# Reading the interface of a minibinder, edit by edit

The target is a bacterial DUF433 domain-containing protein: MTLASNEQTAIIRTERGLTIAGTRITLYDVMDYVTAQYSPKFIQGLFDLTEEQINAALAYIEAHRADVEAEYQQVLKEAEELRQYYEEQNRERVARIAAKPPKPGTEAIRAKLEAEKAKLASRAGIF

The starting binder has 65 residues: PPYPDRVRVRDPDGELLATFAINGGPLIMGYLEDDMVYRAYEVSKTIDQLIEILKELPNVEIELQ

This is the structural model for those sequences.
Amino acid sequence: MTLASNEQTAIIRTERGLTIAGTRITLYDVMDYVTAQYSPKFIQGLFDLTEEQINAALAYIEAHRADVEAEYQQVLKEAEELRQYYEEQNRERVARIAAKPPKPGTEAIRAKLEAEKAKLASRAGIF
Amino acid sequence: PPYPDRVRVRDPDGELLATFAINGGPLIMGYLEDDMVYRAYEVSKTIDQLIEILKELPNVEIELQ
């Protein structure tokens, strides 16, 4: 591979994995939205990417779909394991806080957050 | 896109309620003493998502770094 190839220099491998050159955005960040079937224009705006950057990312994903998908699944697994680790380390603190009476005036936002938590728990329970 | 590396959350009296950081990876909870701030953390994947939810909470002040 030559250094003159624009497609090959647009996506580089860093310590975080496959990365859009010049940014901190990984292809696994992009995959969150690709798998949820968001448009390229939506994804471009979300990450504040140039048209060239999002096009290079999507082209790389489609050209290497199986490998990118496998790495993406491993990233998801490791992130969940790390999140579980920190939640376990904080279990006693969280239990103490949850035992406190609810603050008045928080009923609506509390219900909204419980609904969001239930959505996330249903997703995690499948896997 | 630039985003903050650290968030501190205080009540209106200036008492620290929580701290959060990105440490080269997932959103990490440091100090925590408020249940609504914890609930916001529970449903957040990124520090930006956390900040947007914290803005909806009554009686919290957000410090970004």

The site is largely helical. The binder's third strand and the following loop run along target Tyr86 to Lys103, while its first helix meets a stretch that mixes hydrophobic and charged side chains, including target Ile109, Arg110, Leu113 and Lys117.

All structures and binding outcomes here are computed, and none has been checked by experiment. Each mutant is compared with the parent, the best design so far.

## 1. E42G

Glu42, in the binder's first helix, lies against target Lys117 and forms a salt bridge with it. Does predicted binding get worse or better with E42G?

Worse, most likely. The mutant cannot be placed reliably on the target. Glycine removes the charge pair and may also loosen the helix.

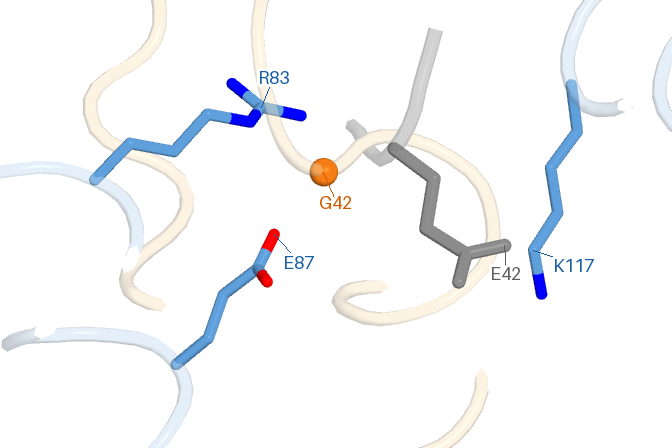
E42G overlaid on the parent's pose near target Arg83, Glu87 and Lys117, with the old side chain gray, the new one orange and target residues blue. Each close-up shows one of several predicted models, with close polar atoms joined by dashes; the description keeps to bonds found in a majority of the models.

## 2. Y41W

Binder Tyr41, in the same helix, has no stable target contact. Is Y41W a gain or a loss for modelled binding?

Seemingly neither. Tryptophan finds no lasting partner either, so the parent stays.

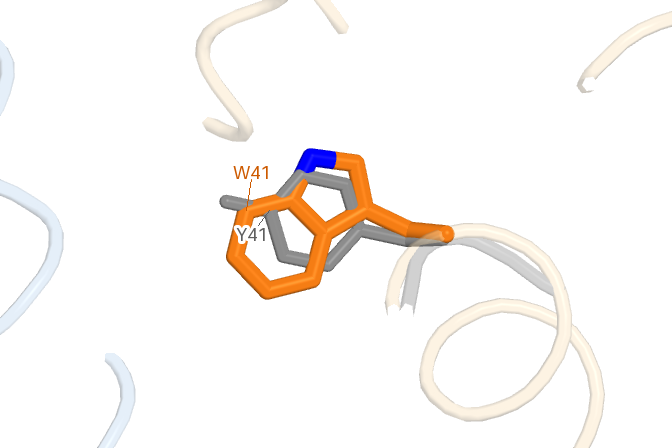
Y41W with the parent overlaid on the mutant's pose, and no target residue near enough to draw.

## 3. E33R and D34M

In a binder loop, Glu33 pairs with target Arg96 and Lys100, and Asp34 with target Lys103. If we introduce E33R and D34M, does binding go down?

Yes, it is predicted to drop, and no dependable pose emerges. This basic patch probably favors acidic partners, though the edits cannot be judged separately.

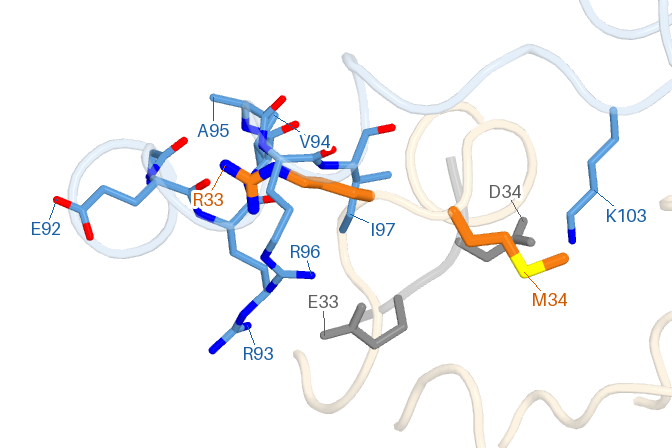
E33R and D34M overlaid on the parent's pose near target Arg93, Arg96 and Lys103.

## 4. L57F

Binder loop residue Leu57 rests against target Ile109. True or false: L57F changes predicted binding very little?

True. Phenylalanine reaches both Ile109 and Leu113 on the target, but binder Ile28 loses target Tyr86, perhaps cancelling the gain.

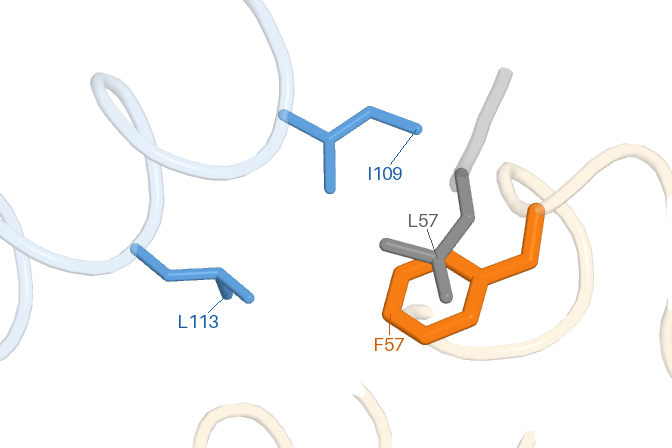
L57F beside target Ile109 and Leu113.

## 5. E42Y

Binder Glu42 still pairs with target Lys117. Does E42Y damage the modelled interface?

Yes, binding likely suffers, and the binder's placement becomes uncertain. With both glycine and tyrosine falling short, the missing negative charge is a plausible common cause.

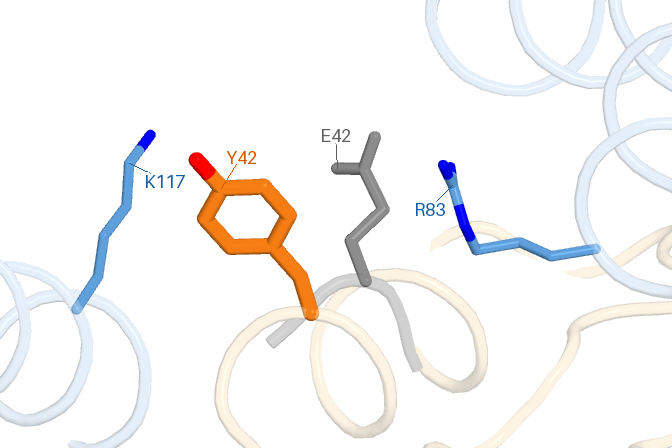
E42Y with target Arg83 and Lys117.

## 6. E33Y and A40L

Binder Glu33 bridges to target Arg96 and Lys100, while Ala40, in the first helix, grazes target Leu113. If the binder carried E33Y and A40L, would binding strengthen?

No, it is expected to weaken, and no convincing complex forms. Lost salt bridges, crowding by leucine, or both could be responsible.

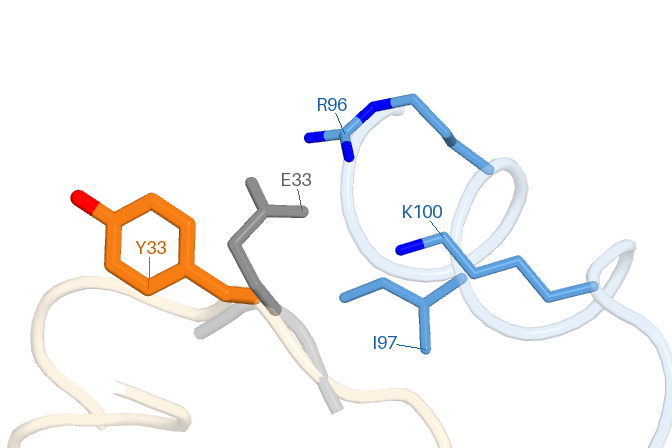
E33Y overlaid on the parent's pose near target Arg96, Ile97 and Lys100.

## 7. P26I

Pro26, in the binder's third strand, has no consistent target partner. Does predicted binding get worse or better with P26I?

Better, most likely, and this mutant becomes the parent. Ile26 nestles against target Ala79, Glu80 and Arg83. Binder Ile28 also gains target Arg83, and binder Tyr41 hydrogen-bonds to target Glu87. Replacing proline probably regularizes the strand while supplying a side chain that reaches the target.

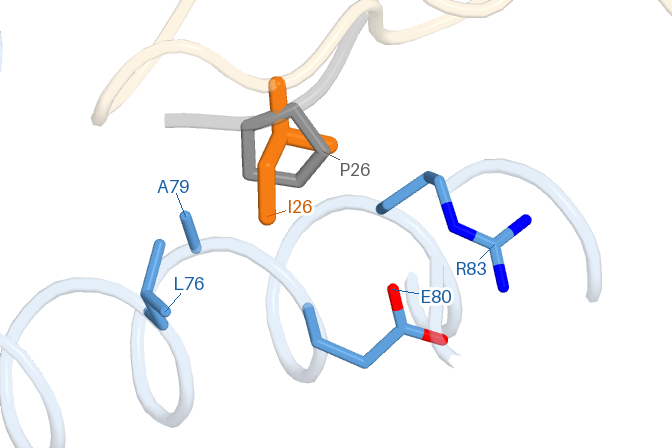
P26I with the parent overlaid on the mutant's pose, near target Ala79, Glu80 and Arg83.

## 8. R39Y and V43N

In the binder's first helix, Arg39 touches target Leu113 and pairs with target Glu114, close to the like charge of target Arg110. Binder Val43 contacts target Glu116, Lys117 and Leu120. Are R39Y and V43N a gain or a loss for modelled binding?

Seemingly a loss. Tyr39 keeps its neighbors and hydrogen-bonds to target Glu114, but Asn43 retains only target Lys117, which binder Glu42 releases. Polar asparagine may suit this spot poorly, although neither edit is tested alone.

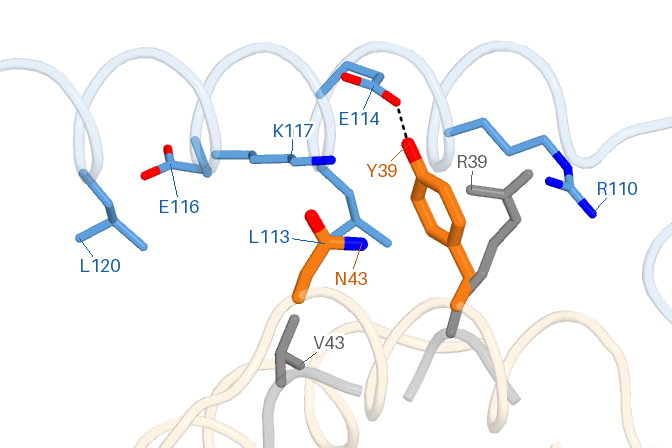
R39Y and V43N with target Arg110, Leu113, Glu114, Lys117 and Leu120.

## 9. N23F, L32I and M36L

Binder Asn23, in the second strand, skims target Ala79 and Leu82. Loop residue Leu32 meets target Ile97, and helical Met36 meets target Thr106, Ile109 and Arg110. If we introduce N23F, L32I and M36L, does binding go down?

No, it is predicted to rise, and all three edits carry forward. Phe23 covers target Glu78, Ala79 and Leu82, Ile32 shifts to target Asn90, and Leu36 keeps methionine's partners. The added packing may outweigh the loss of binder Asp34's salt bridge, but no single edit can be credited.

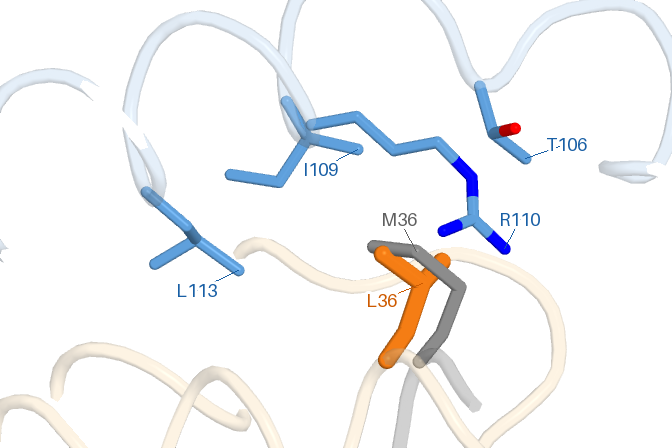
M36L among target Thr106, Ile109, Arg110 and Leu113.

## 10. F23R and L36A

Binder Phe23 lies over target Glu78, Ala79 and Leu82, and binder Leu36 over target Thr106, Ile109 and Arg110. True or false: F23R with L36A changes predicted binding very little?

True. Arg23 keeps only target Ala79, and Ala36 hardly reaches the target. Contacts gained elsewhere may compensate, including binder Asp34's restored bridge to target Lys103.

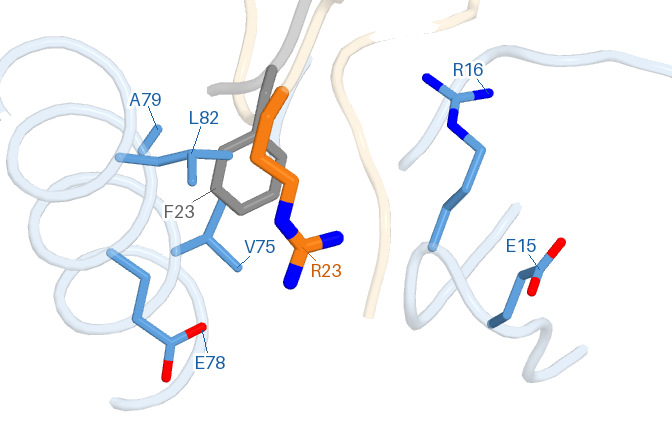
F23R near target Glu78, Ala79 and Leu82.

## 11. M29I and Y38V

Binder Met29, in the third strand, touches target Asn90, and Tyr38, in the first helix, touches target Val94. Do M29I and Y38V damage the modelled interface?

Yes, binding likely suffers. Both positions keep their partners, and Ile29 adds a backbone hydrogen bond. However, binder Ile32 and Glu33 lose packing against target Asn90 and Arg93, respectively. The beta-branched replacements may disturb the loop between them.

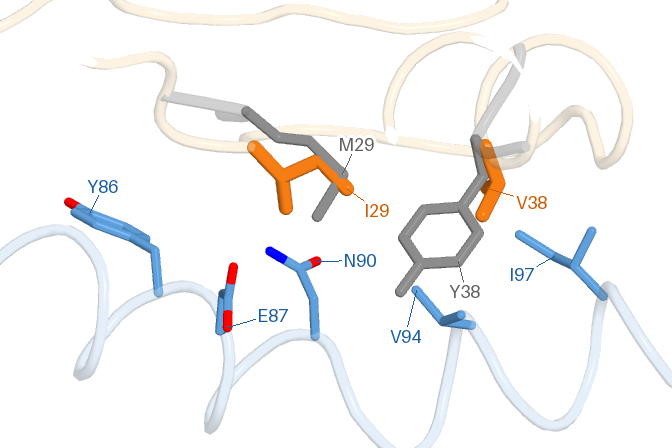
M29I and Y38V with target Tyr86, Asn90 and Val94.

## 12. I22R and I26R

Binder Ile22, in the second strand, has no steady partner, while Ile26 touches target Ala79 and Arg83. If the binder carried I22R and I26R, would binding strengthen?

Yes, it is expected to, and this mutant becomes the parent. Arg22 pairs with target Asp29 and hydrogen-bonds to the backbone of target Arg24. Arg26 pairs with target Asp32 while keeping target Ala79. Binder Pro1 and Tyr3 also engage. Matching this acidic patch with positive charges probably explains the gain.

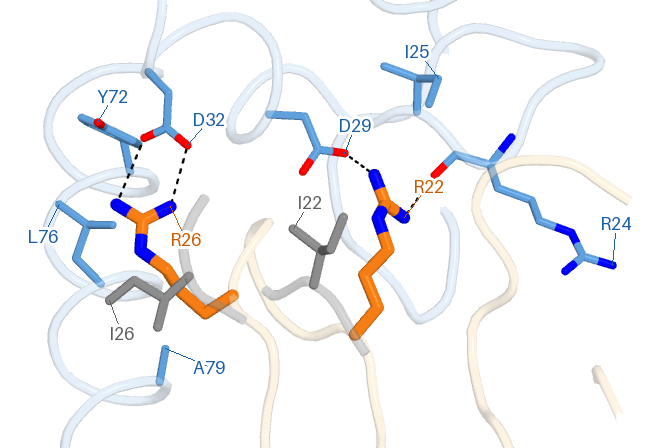
I22R and I26R with target Arg24, Asp29, Asp32 and Ala79.

## 13. P1M, F23R and R39K

Binder Pro1 touches target Arg24, Phe23 covers the patch around target Ala79, and Arg39 pairs with target Glu114. Does predicted binding get worse or better with P1M, F23R and R39K?

Most likely neither. Met1 only brushes target Arg24, and Lys39 reproduces arginine's contacts. Arg23 forms a salt bridge with target Glu78, possibly offsetting lost packing.

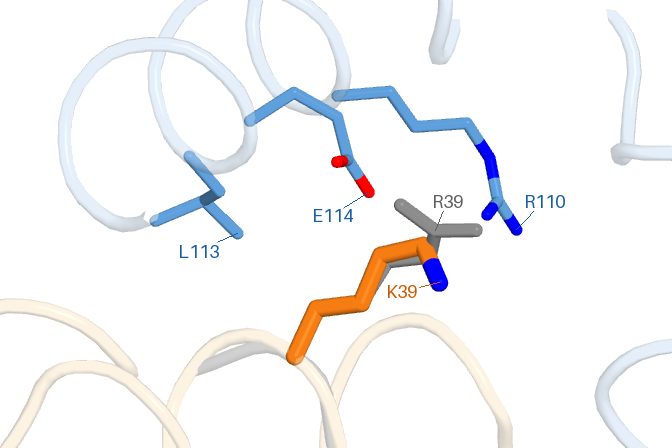
R39K beside target Arg110, Leu113 and Glu114.

## 14. I32T

Binder loop residue Ile32 leans on target Asn90. Is I32T a gain or a loss for modelled binding?

Seemingly a wash. Thr32 makes a backbone hydrogen bond with the same residue, suggesting that a large hydrophobic side chain is optional here.

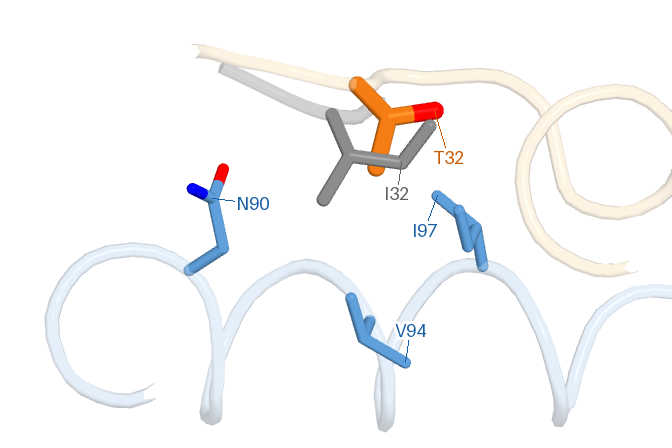
I32T near target Asn90, Val94 and Ile97.

## 15. Y3R, P4V and F23K

In the binder's opening loop, Tyr3 contacts target Ile25, Phe47 and the Leu46 backbone, while Pro4 grazes target Arg24. Binder Phe23 covers target Glu78, Ala79 and Leu82. If we introduce Y3R, P4V and F23K, does binding go down?

Yes, it is predicted to drop. Arg3 keeps target Phe47 and pairs with target Asp29, but Val4 finds no partner and Lys23 retains only target Leu82. Binder Pro1, Asp5 and Arg22 lose contacts with target Arg16 or Arg24, which suggests a wider disturbance of this edge.

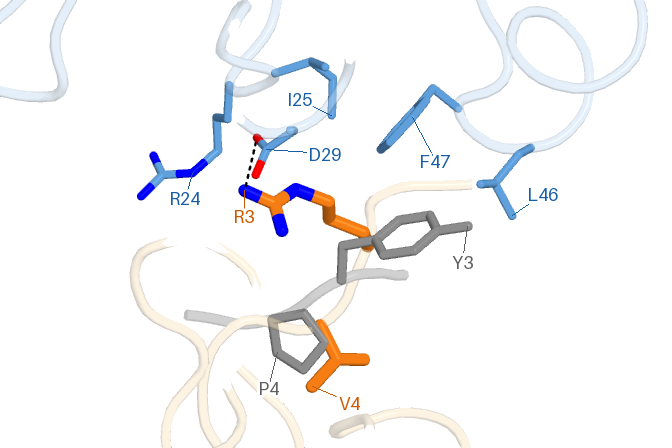
Y3R and P4V with target Arg24, Ile25, Asp29, Leu46 and Phe47.

## 16. Y3D, I53Y and Q65Y

Binder Tyr3 contacts target Ile25, Leu46 and Phe47. Ile53, in the binder's second helix, skims target Leu113, and Gln65, in its last strand, makes a backbone hydrogen bond with target Arg24. True or false: Y3D, I53Y and Q65Y together change predicted binding very little?

True. Asp3 settles against target Arg24 and Ile25, while Tyr65 loses the hydrogen bond. Tyr53 lies against target Leu113 and hydrogen-bonds to target Glu116, perhaps balancing the losses.

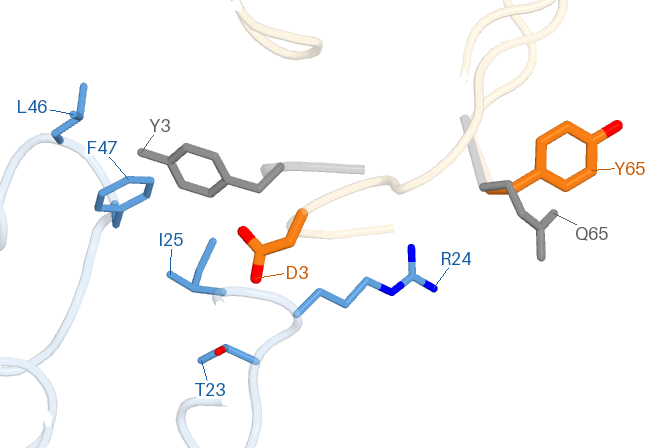
Y3D and Q65Y near target Arg24, Ile25, Leu46 and Phe47.

## 17. F23I, Y31W and I32Q

Binder Phe23 covers the patch around target Ala79, third-strand Tyr31 touches target Arg93, and Ile32 meets target Asn90. Do F23I, Y31W and I32Q damage the modelled interface?

Yes, binding likely suffers. Ile23 makes only glancing contact, Trp31 keeps target Arg93, and Gln32 forms a backbone hydrogen bond with target Asn90. Reduced packing at binder position 23 may contribute, but arginine is tolerated there in other mutants, so the cause remains uncertain.

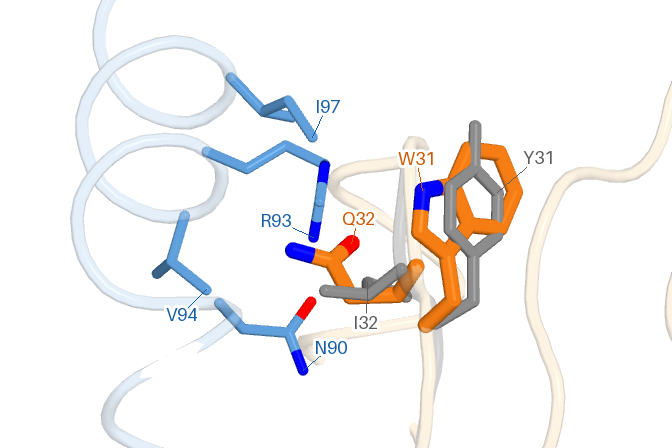
Y31W and I32Q with target Asn90, Arg93, Val94 and Ile97.

## What this target wants

Mutant 12 is the best design, with predicted binding far better than the start. It carries I22R, N23F, P26R, L32I and M36L: PPYPDRVRVRDPDGELLATFARFGGRLIMGYIEDDLVYRAYEVSKTIDQLIEILKELPNVEIELQ

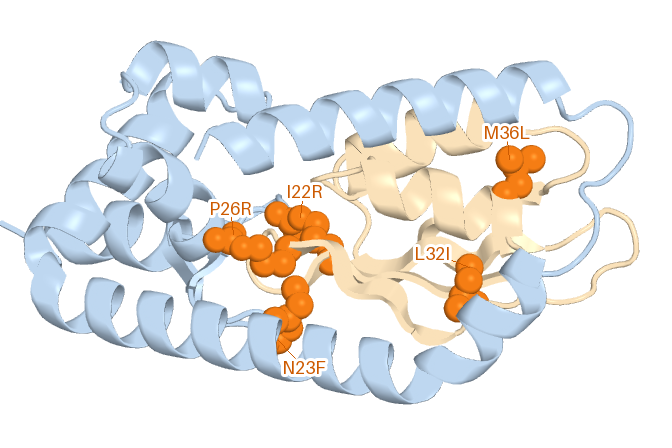
The final complex, with the target pale blue, the binder pale orange and side chains that differ from the start as orange spheres.

The predictions favor charges matched patch by patch. Binder Arg22 and Arg26 face target Asp29 and Asp32, acidic binder residues 33 to 35 face the target's basic stretch from Arg93 to Arg110, and binder Glu42 pairs with target Lys117.

They also favor keeping hydrophobic or aromatic packing at binder positions 28, 29, 38 and 43, although this evidence comes from contacts and combined edits. Binder position 23 accommodates phenylalanine or arginine, 32 accepts threonine, and 39 accepts lysine.

The predictions argue against removing binder Glu42, stripping acids from the loop at 33 and 34, or leaving proline at 26. They also discourage edits that keep their own contacts while costing neighboring residues theirs.